Interviewer: The target is a bacterial ester cyclase: MSAENKEVVRRFNIEVIQNGNEAIFHALIAPDFVNHSAPAGMPNGPESMWNTFQNILRPALSNLRVAIHDQIAEEDKVTTRKTISGVHTGTLLGIPATGREIAISVIDIVRVQNGKYAEHWGLNTLSNVLAALSKT

The starting binder is a nanobody, numbered sequentially along its chain: QVQLQESGGGLVQPGGSLRLSCTASESKSYILNMGWYRQISGKERELVARIFIMVDYIDYSDSVKGRFTITRDNTKNTVYLQMNSLKRGDTAVYYCNAFVYRRGTYEEIWGQGTQVTVSS

This is the structural model for those sequences.
């Protein structure tokens, strides 16, 4: 149960977030999935999760990598501490490419149900990265 | 197409206040940042303030920190710029700006501009 749930989250991070595998995304996400950490006024379902990684982060970052540092699981929840990194070679949220290496630190909780992402809560350092990139 | 509707400019004395508003049409779920730039006569257009919608980050130019505040109404797709303690050097045309992602393409949208004049 906990080991199986950790593997679901590991596969999502590597196959989907790092590698952009759409088939694995659809296999690992529940159709009624909710991201509770989506910004106010933004969609919070599966398509918005896919758009964040595939259409916002991936075009902006070359050599996109996910490094998983810790995973802790209890019952149906998995907590992951990870870094999403890359080189800022494309437009990121309106900031033109800088060529700088960036690293986004993430701690998130995923509720896994029937081998799929059902809910997500997360905190990350993207705002600090944007602040640093906005300085010349 | 996203269009921006601005209001709120005008004439004010030094030390006074004005509030600008800008409403984006239809495409709010894809607006990535939204804010204000200004063009002081004889100078290039410069950032005043912007809100990054996907993150909790607001970017102010150094010249307006502590005097201007940008806020967002998520239900109306609207940003407001509260301008306090206005100085003669704040006289400019103020442009609303939005950076939008749609159909695999980024698009930068500008308002038509509103004049703010600080004069005694």
């Amino acid at each position: 149960m906990s080991a199986e749930n950790k593997e679901v989250v590991r596969r999502f991070n590597i196959e989907v977030i790092q590698n952009g595998n759409e088939a694995i995304f659809h296999a690992l996400i529940a159709p009624d999935f909710v991201n509770h950490s989506a910004p106010a006024g933004m969609p919070n379902g599966p398509e918005s999760m896919w758009n964040t990684f595939q259409n916002i982060l991936r075009p902006a970052l070359s050599n996109l990598r996910v490094a998983i540092h810790d995973q802790i699981a209890e019952e149906d929840k998995v907590t992951t501490r990870k870094t999403i990194s890359g080189v800022h070679t494309g437009t990121l949220l309106g900031i033109p490419a800088t060529g700088r290496e960036i690293a986004i630190s993430v701690i998130d909780i995923v509720r896994v149900q029937n081998g799929k992402y059902a809910e997500h809560w997360g905190l990350n350092t993207l705002s600090n990265v944007l602040a640093a990139l906005s300085k010349t | 197409q996203v269009q921006l509707q601005e209001s709120g400019g005008g004439l004010v004395q030094p030390g006074g206040s004005l509030r600008l508003s800008c409403t984006a049409s239809e495409s709010k779920s894809y607006i990535l940042n939204m804010g204000w730039y200004r063009q002081i006569s004889g100078k290039e257009r410069e950032l005043v303030a912007r809100i990054f919608i996907m993150v909790d980050y607001i970017d102010y130019s150094d010249s307006v920190k502590g005097r201007f505040t940008i806020t967002r109404d998520n239900t109306k797709n609207t940003v407001y710029l509260q301008m306090n303690s206005l100085k003669r050097g704040d006289t400019a045309v103020y442009y609303c700006n939005a950076f939008v992602y749609r159909r695999g393409t980024y698009e930068e949208i500008w308002g038509q501009g509103t004049q703010v004049t600080v004069s005694s």

Designer: Every structure and outcome here comes from computed predictions, with no affinity measured.

Interviewer: In the first trial, does leucine in place of the binder's Tyr101, in CDR3, confer improved recognition of the target?

Designer: Yes, predicted recognition improves. Tyrosine rests against the target's Asn55, while leucine also reaches Asn51 and Ile56 on that helix. The binder's Tyr30 and Met54 gain contacts with target Ile56 and Pro39, respectively, so removing the bulky ring may let neighboring loops settle. This becomes the template, the best design so far, on which the next change is made.

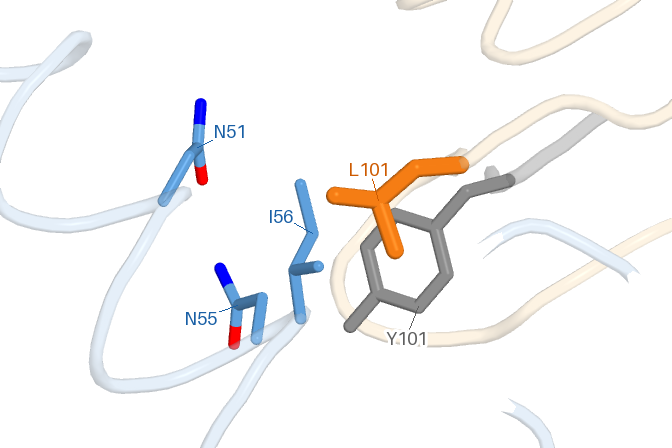
Leucine (orange) in place of binder Tyr101 (gray), with target Asn51, Asn55 and Ile56 in blue. Here and below, any dashes link polar atoms that lie close in one sampled model; the text follows the consensus of the predictions, so the two can differ.

Interviewer: Does arginine in place of Gly104, also in CDR3, enhance binding?

Designer: No, predicted binding is essentially unaltered. Like glycine, arginine only grazes the target's Asn55, finding no steady partner for its charge. The template keeps glycine.

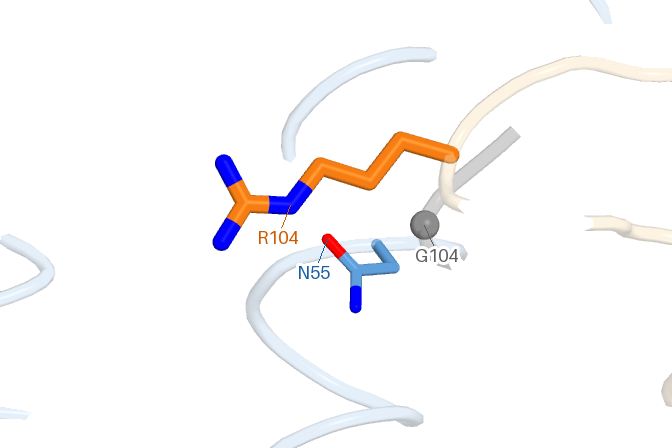
Arginine in place of binder Gly104, with target Asn55.

Interviewer: Would glutamate in place of Asp59, in CDR2, tighten or loosen the grip?

Designer: Neither, the prediction suggests. Aspartate brushes the target's Ser134, and the longer glutamate forms a hydrogen bond with it. That bond may merely replace one with water. Aspartate stays.

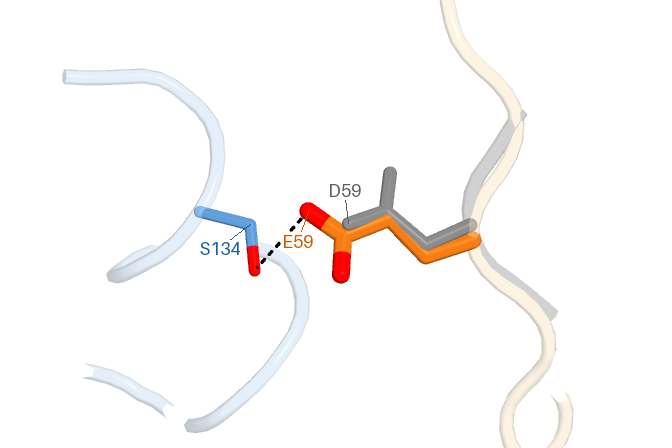
Glutamate in place of binder Asp59, with target Ser134.

Interviewer: Is tyrosine in place of Met54, in CDR2, beneficial, detrimental or neutral?

Designer: Neutral, as modelled. Methionine lies against the target's Pro39 and Ile56; tyrosine keeps Pro39 but trades Ile56 for Met42. The binder's Tyr30 also loses target Ile56. The hydrophobic gains and losses may cancel, and methionine stays.

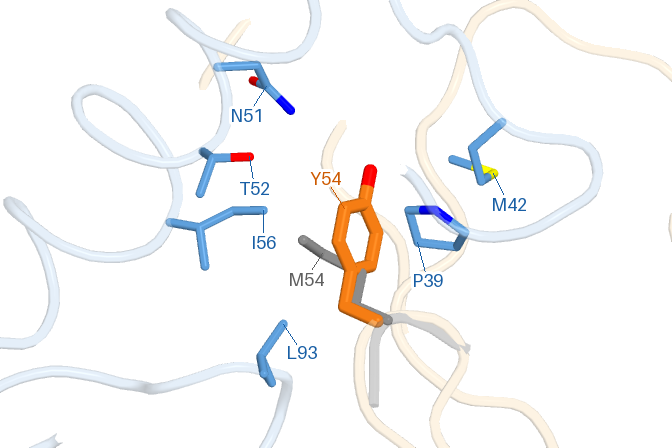
Tyrosine in place of binder Met54, with target residues including Pro39, Met42 and Ile56.

Interviewer: I'm considering ordering the variant with proline in place of the binder's Ile53. Does it bind better or worse than the template?

Designer: Better; predicted binding improves. Isoleucine sits against the target's Met42, whereas proline here only skims Pro39, so the contacts don't explain the gain. Proline restricts the backbone and may hold CDR2 in a useful shape. It joins Leu101 in the template.

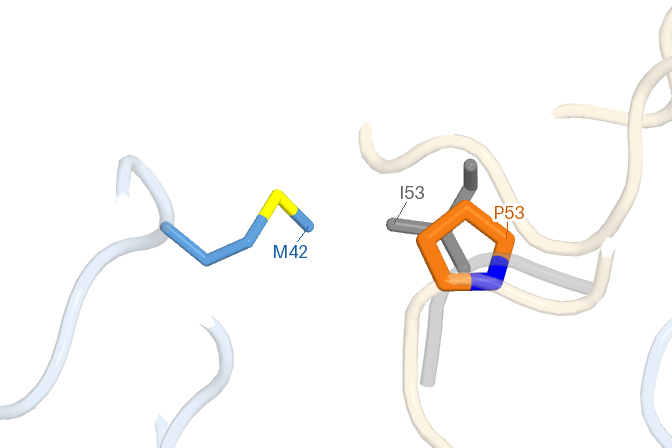
Proline in place of binder Ile53, with target Met42.

Interviewer: Evaluate leucine in place of Tyr57, in CDR2: better binder, worse binder or equivalent?

Designer: A worse binder, by prediction. Tyrosine spans Ser127, Leu130 and Ala131 on a target helix, and leucine gives up Ser127. The broad ring probably covers this helical face better, so tyrosine remains.

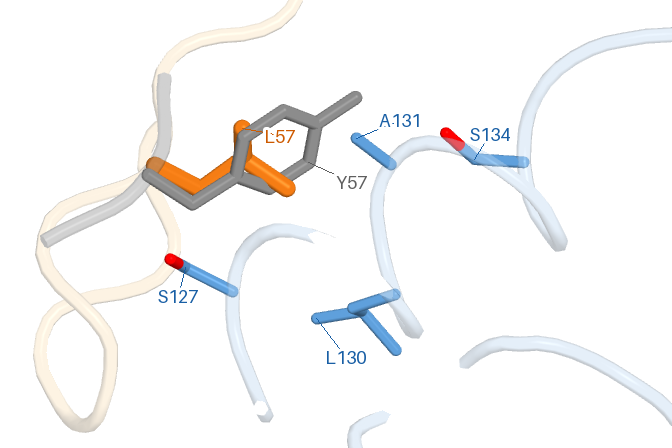
Leucine in place of binder Tyr57, with target Ser127, Leu130, Ala131 and Ser134.

Interviewer: Does leucine in place of Phe52, in CDR2, improve recognition?

Designer: No, predicted recognition worsens sharply. Phenylalanine bridges the target's loop residues Leu93 and Ile95 and its helical Leu130, while leucine retains only Leu93. The binder's Phe99 also loses target Thr91, and new contacts from binder Tyr30 to target Ser48 and Asn51 don't compensate. Leucine seems too small to span this hydrophobic patch. Phenylalanine stays.

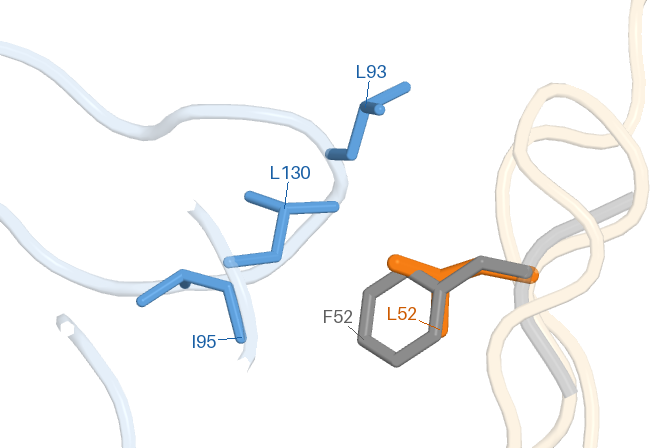
Leucine in place of binder Phe52, with target Leu93, Ile95 and Leu130.

Interviewer: Does tyrosine in place of that same Phe52 enhance binding?

Designer: No, it reduces predicted binding, though less than leucine does. The ring still meets the target's Leu93 and Leu130 but loses Ile95. Its added hydroxyl may be poorly accommodated among these nonpolar side chains. The template stands.

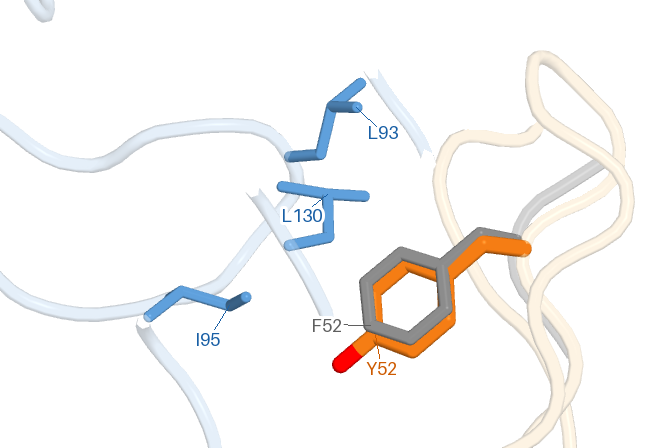
Tyrosine in place of binder Phe52, with target Leu93, Ile95 and Leu130.

Interviewer: Now that the template carries Pro53, would glutamate in place of its Asp59 tighten or loosen the grip?

Designer: Likely neither; the computed result is about the same. This time both acids make only glancing contact with the target's Ser134, so the earlier hydrogen bond looks unreliable. Aspartate is retained.

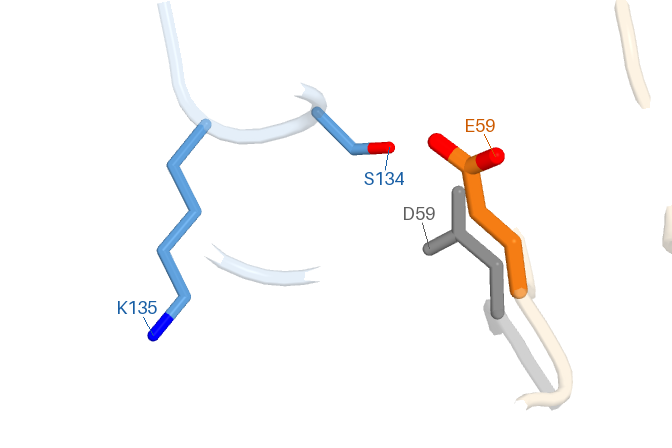
Glutamate in place of binder Asp59, with target Ser134 and Lys135.

Interviewer: Choose a label for glycine in place of the binder's Leu101: beneficial, detrimental or neutral.

Designer: Neutral, in the prediction. Glycine gives up leucine's packing against target Asn51, Asn55 and Ile56. Meanwhile the target's Thr91 gains a hydrogen bond from binder Tyr106 and loses contact with binder Phe99. That shift may compensate, or the first trial's gain may owe more to removing tyrosine than to adding leucine. The template keeps leucine.

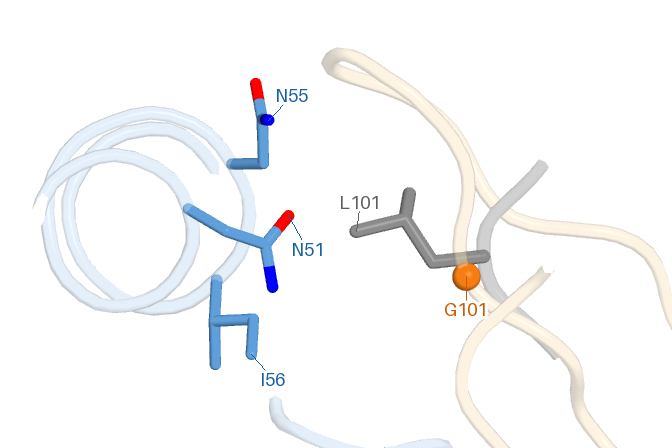
Glycine in place of binder Leu101, with target Asn51, Asn55 and Ile56.

Interviewer: If I order histidine in place of Arg50, in CDR2, should I expect better or worse binding?

Designer: Worse; predicted binding drops. Arginine lightly touches the target's Ile95 and Ser134, and the shorter histidine has no lasting target contact. Such faint contacts explain little, though arginine's reach or charge may matter. Arginine stays.

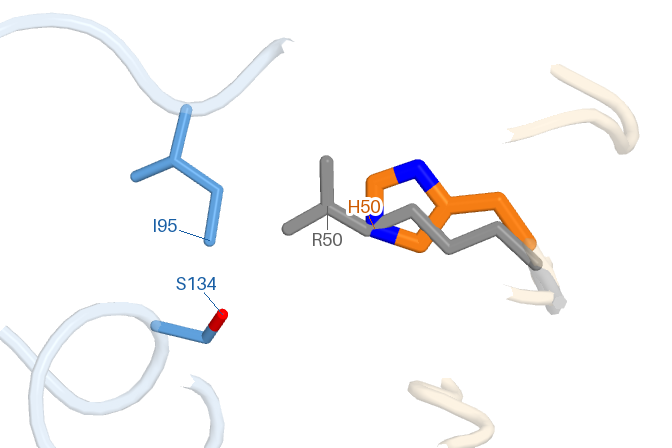
Histidine in place of binder Arg50, with target Ile95 and Ser134.

Interviewer: Does threonine in place of Tyr106, in CDR3, make a better, worse or equivalent binder?

Designer: A better binder, as computed. Tyrosine leans on the target's Thr91 and hydrogen-bonds to its backbone. Threonine makes no consistent target contact, and the binder's Phe99 loses Thr91 too. These losses don't account for the gain; perhaps a smaller, beta-branched residue suits the loop's conformation. Thr106 enters the template.

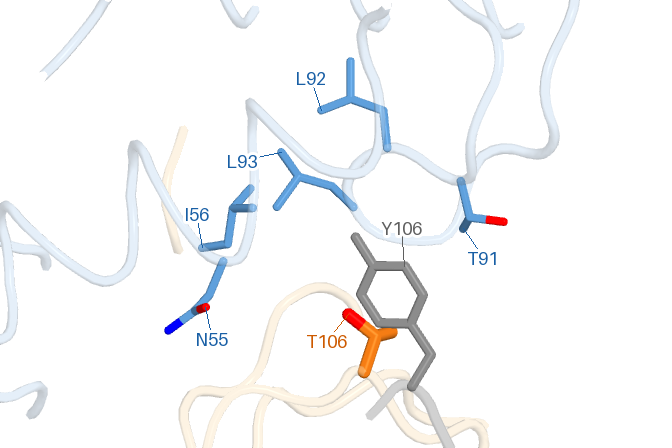
Threonine in place of binder Tyr106, with target residues including Thr91, Leu92 and Leu93.

Interviewer: On this template, does leucine in place of Phe52 confer improved recognition?

Designer: No, modelled recognition worsens. Where phenylalanine nestles against target Leu93, Ile95 and Leu130, leucine scarcely reaches Leu93 and Leu130. The binder's Tyr57 also loses target Ser127 and Leu130, and its framework Asn74 loses target Ala40. The ring may therefore help seat the wider interface, and it is kept.

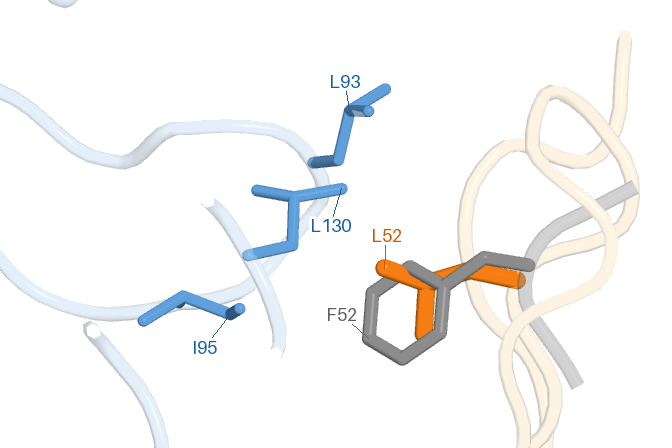
Leucine in place of binder Phe52, with target Leu93, Ile95 and Leu130.

Interviewer: Does aspartate in place of Phe99, in CDR3, enhance binding?

Designer: No, it is expected to reduce binding. Phenylalanine lies over the target's Gly94, which aspartate hardly meets. Glycine leaves its backbone accessible to a flat ring, and a short, charged side chain is probably a poor substitute. Phenylalanine remains.

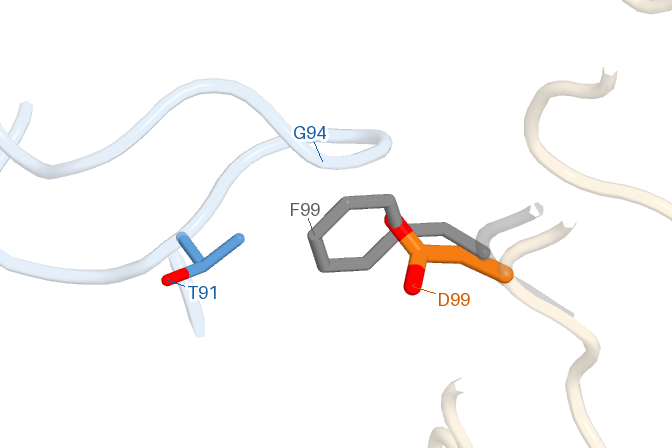
Aspartate in place of binder Phe99, with target Thr91 and Gly94.

Interviewer: Would arginine in place of Leu32, in CDR1, tighten or loosen the grip?

Designer: Loosen it greatly, according to the prediction. Leucine fits against the target's Ile56 and Leu93. With arginine, the binder cannot be placed reliably, so its new contacts are unknown. A long, charged side chain plausibly disrupts this hydrophobic spot. Leucine stays.

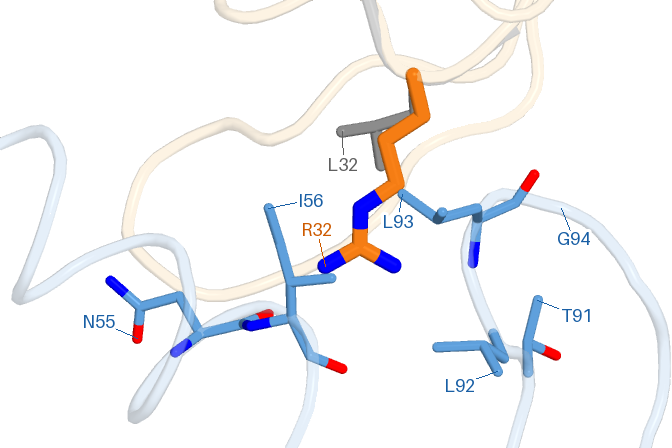
Arginine in place of binder Leu32, overlaid on the template's pose, with target residues including Ile56 and Leu93.

Interviewer: Which label fits alanine in place of the binder's Asp59: beneficial, detrimental or neutral?

Designer: Detrimental, as predicted. Aspartate's marginal contact with target Ser134 disappears, which hardly explains the drop. Since glutamate is tolerated on earlier templates, an acidic or polar group may be useful here. Aspartate is kept.

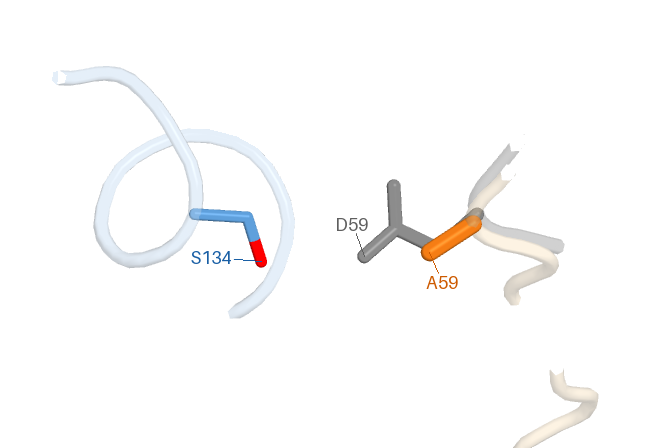
Alanine in place of binder Asp59, with target Ser134.

Interviewer: Which design is best overall?

Designer: The one with proline in place of Ile53, leucine in place of Tyr101 and threonine in place of Tyr106: QVQLQESGGGLVQPGGSLRLSCTASESKSYILNMGWYRQISGKERELVARIFPMVDYIDYSDSVKGRFTITRDNTKNTVYLQMNSLKRGDTAVYYCNAFVLRRGTTEEIWGQGTQVTVSS

It is predicted to bind far better than the starting nanobody, with a confidently modelled interface.

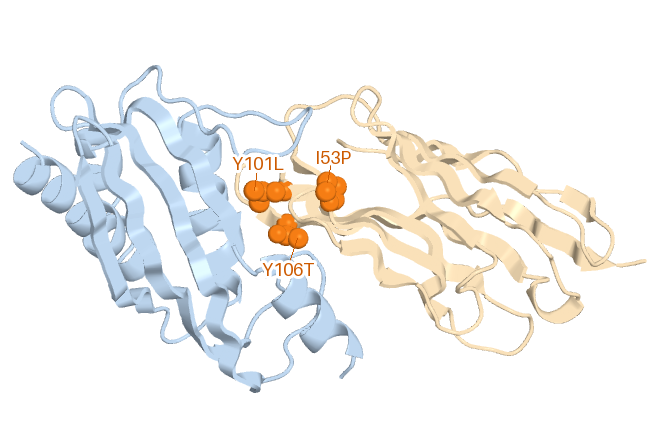
The whole final complex, with the target pale blue, the binder pale orange and side chains that differ from the start as orange spheres.

Interviewer: What does this target want from a binder?

Designer: The predictions favor nonpolar cover for the target's Ile56, Leu93, Ile95 and Leu130, supplied chiefly by leucine at binder position 32 and phenylalanine at 52. They also favor aromatic rings at 57, along the target helix bearing Leu130, and at 99, over target Gly94. The binder's Asn33 hydrogen-bonds to the backbone of target Leu93, and its Val55 meets target Leu126 and Ser127, but no trial tests either.

Around that core, the predictions prefer proline at binder position 53, which rests on target Met42 in the final model, along with arginine at 50 and an acid at 59. Smaller residues fare better than tyrosine at 101 and 106, even where contacts are lost. They argue against a charge at 32 or 99, against trimming 50 to histidine, 57 to leucine or 59 to alanine, and against either shrinking Phe52 or adding a hydroxyl to its ring.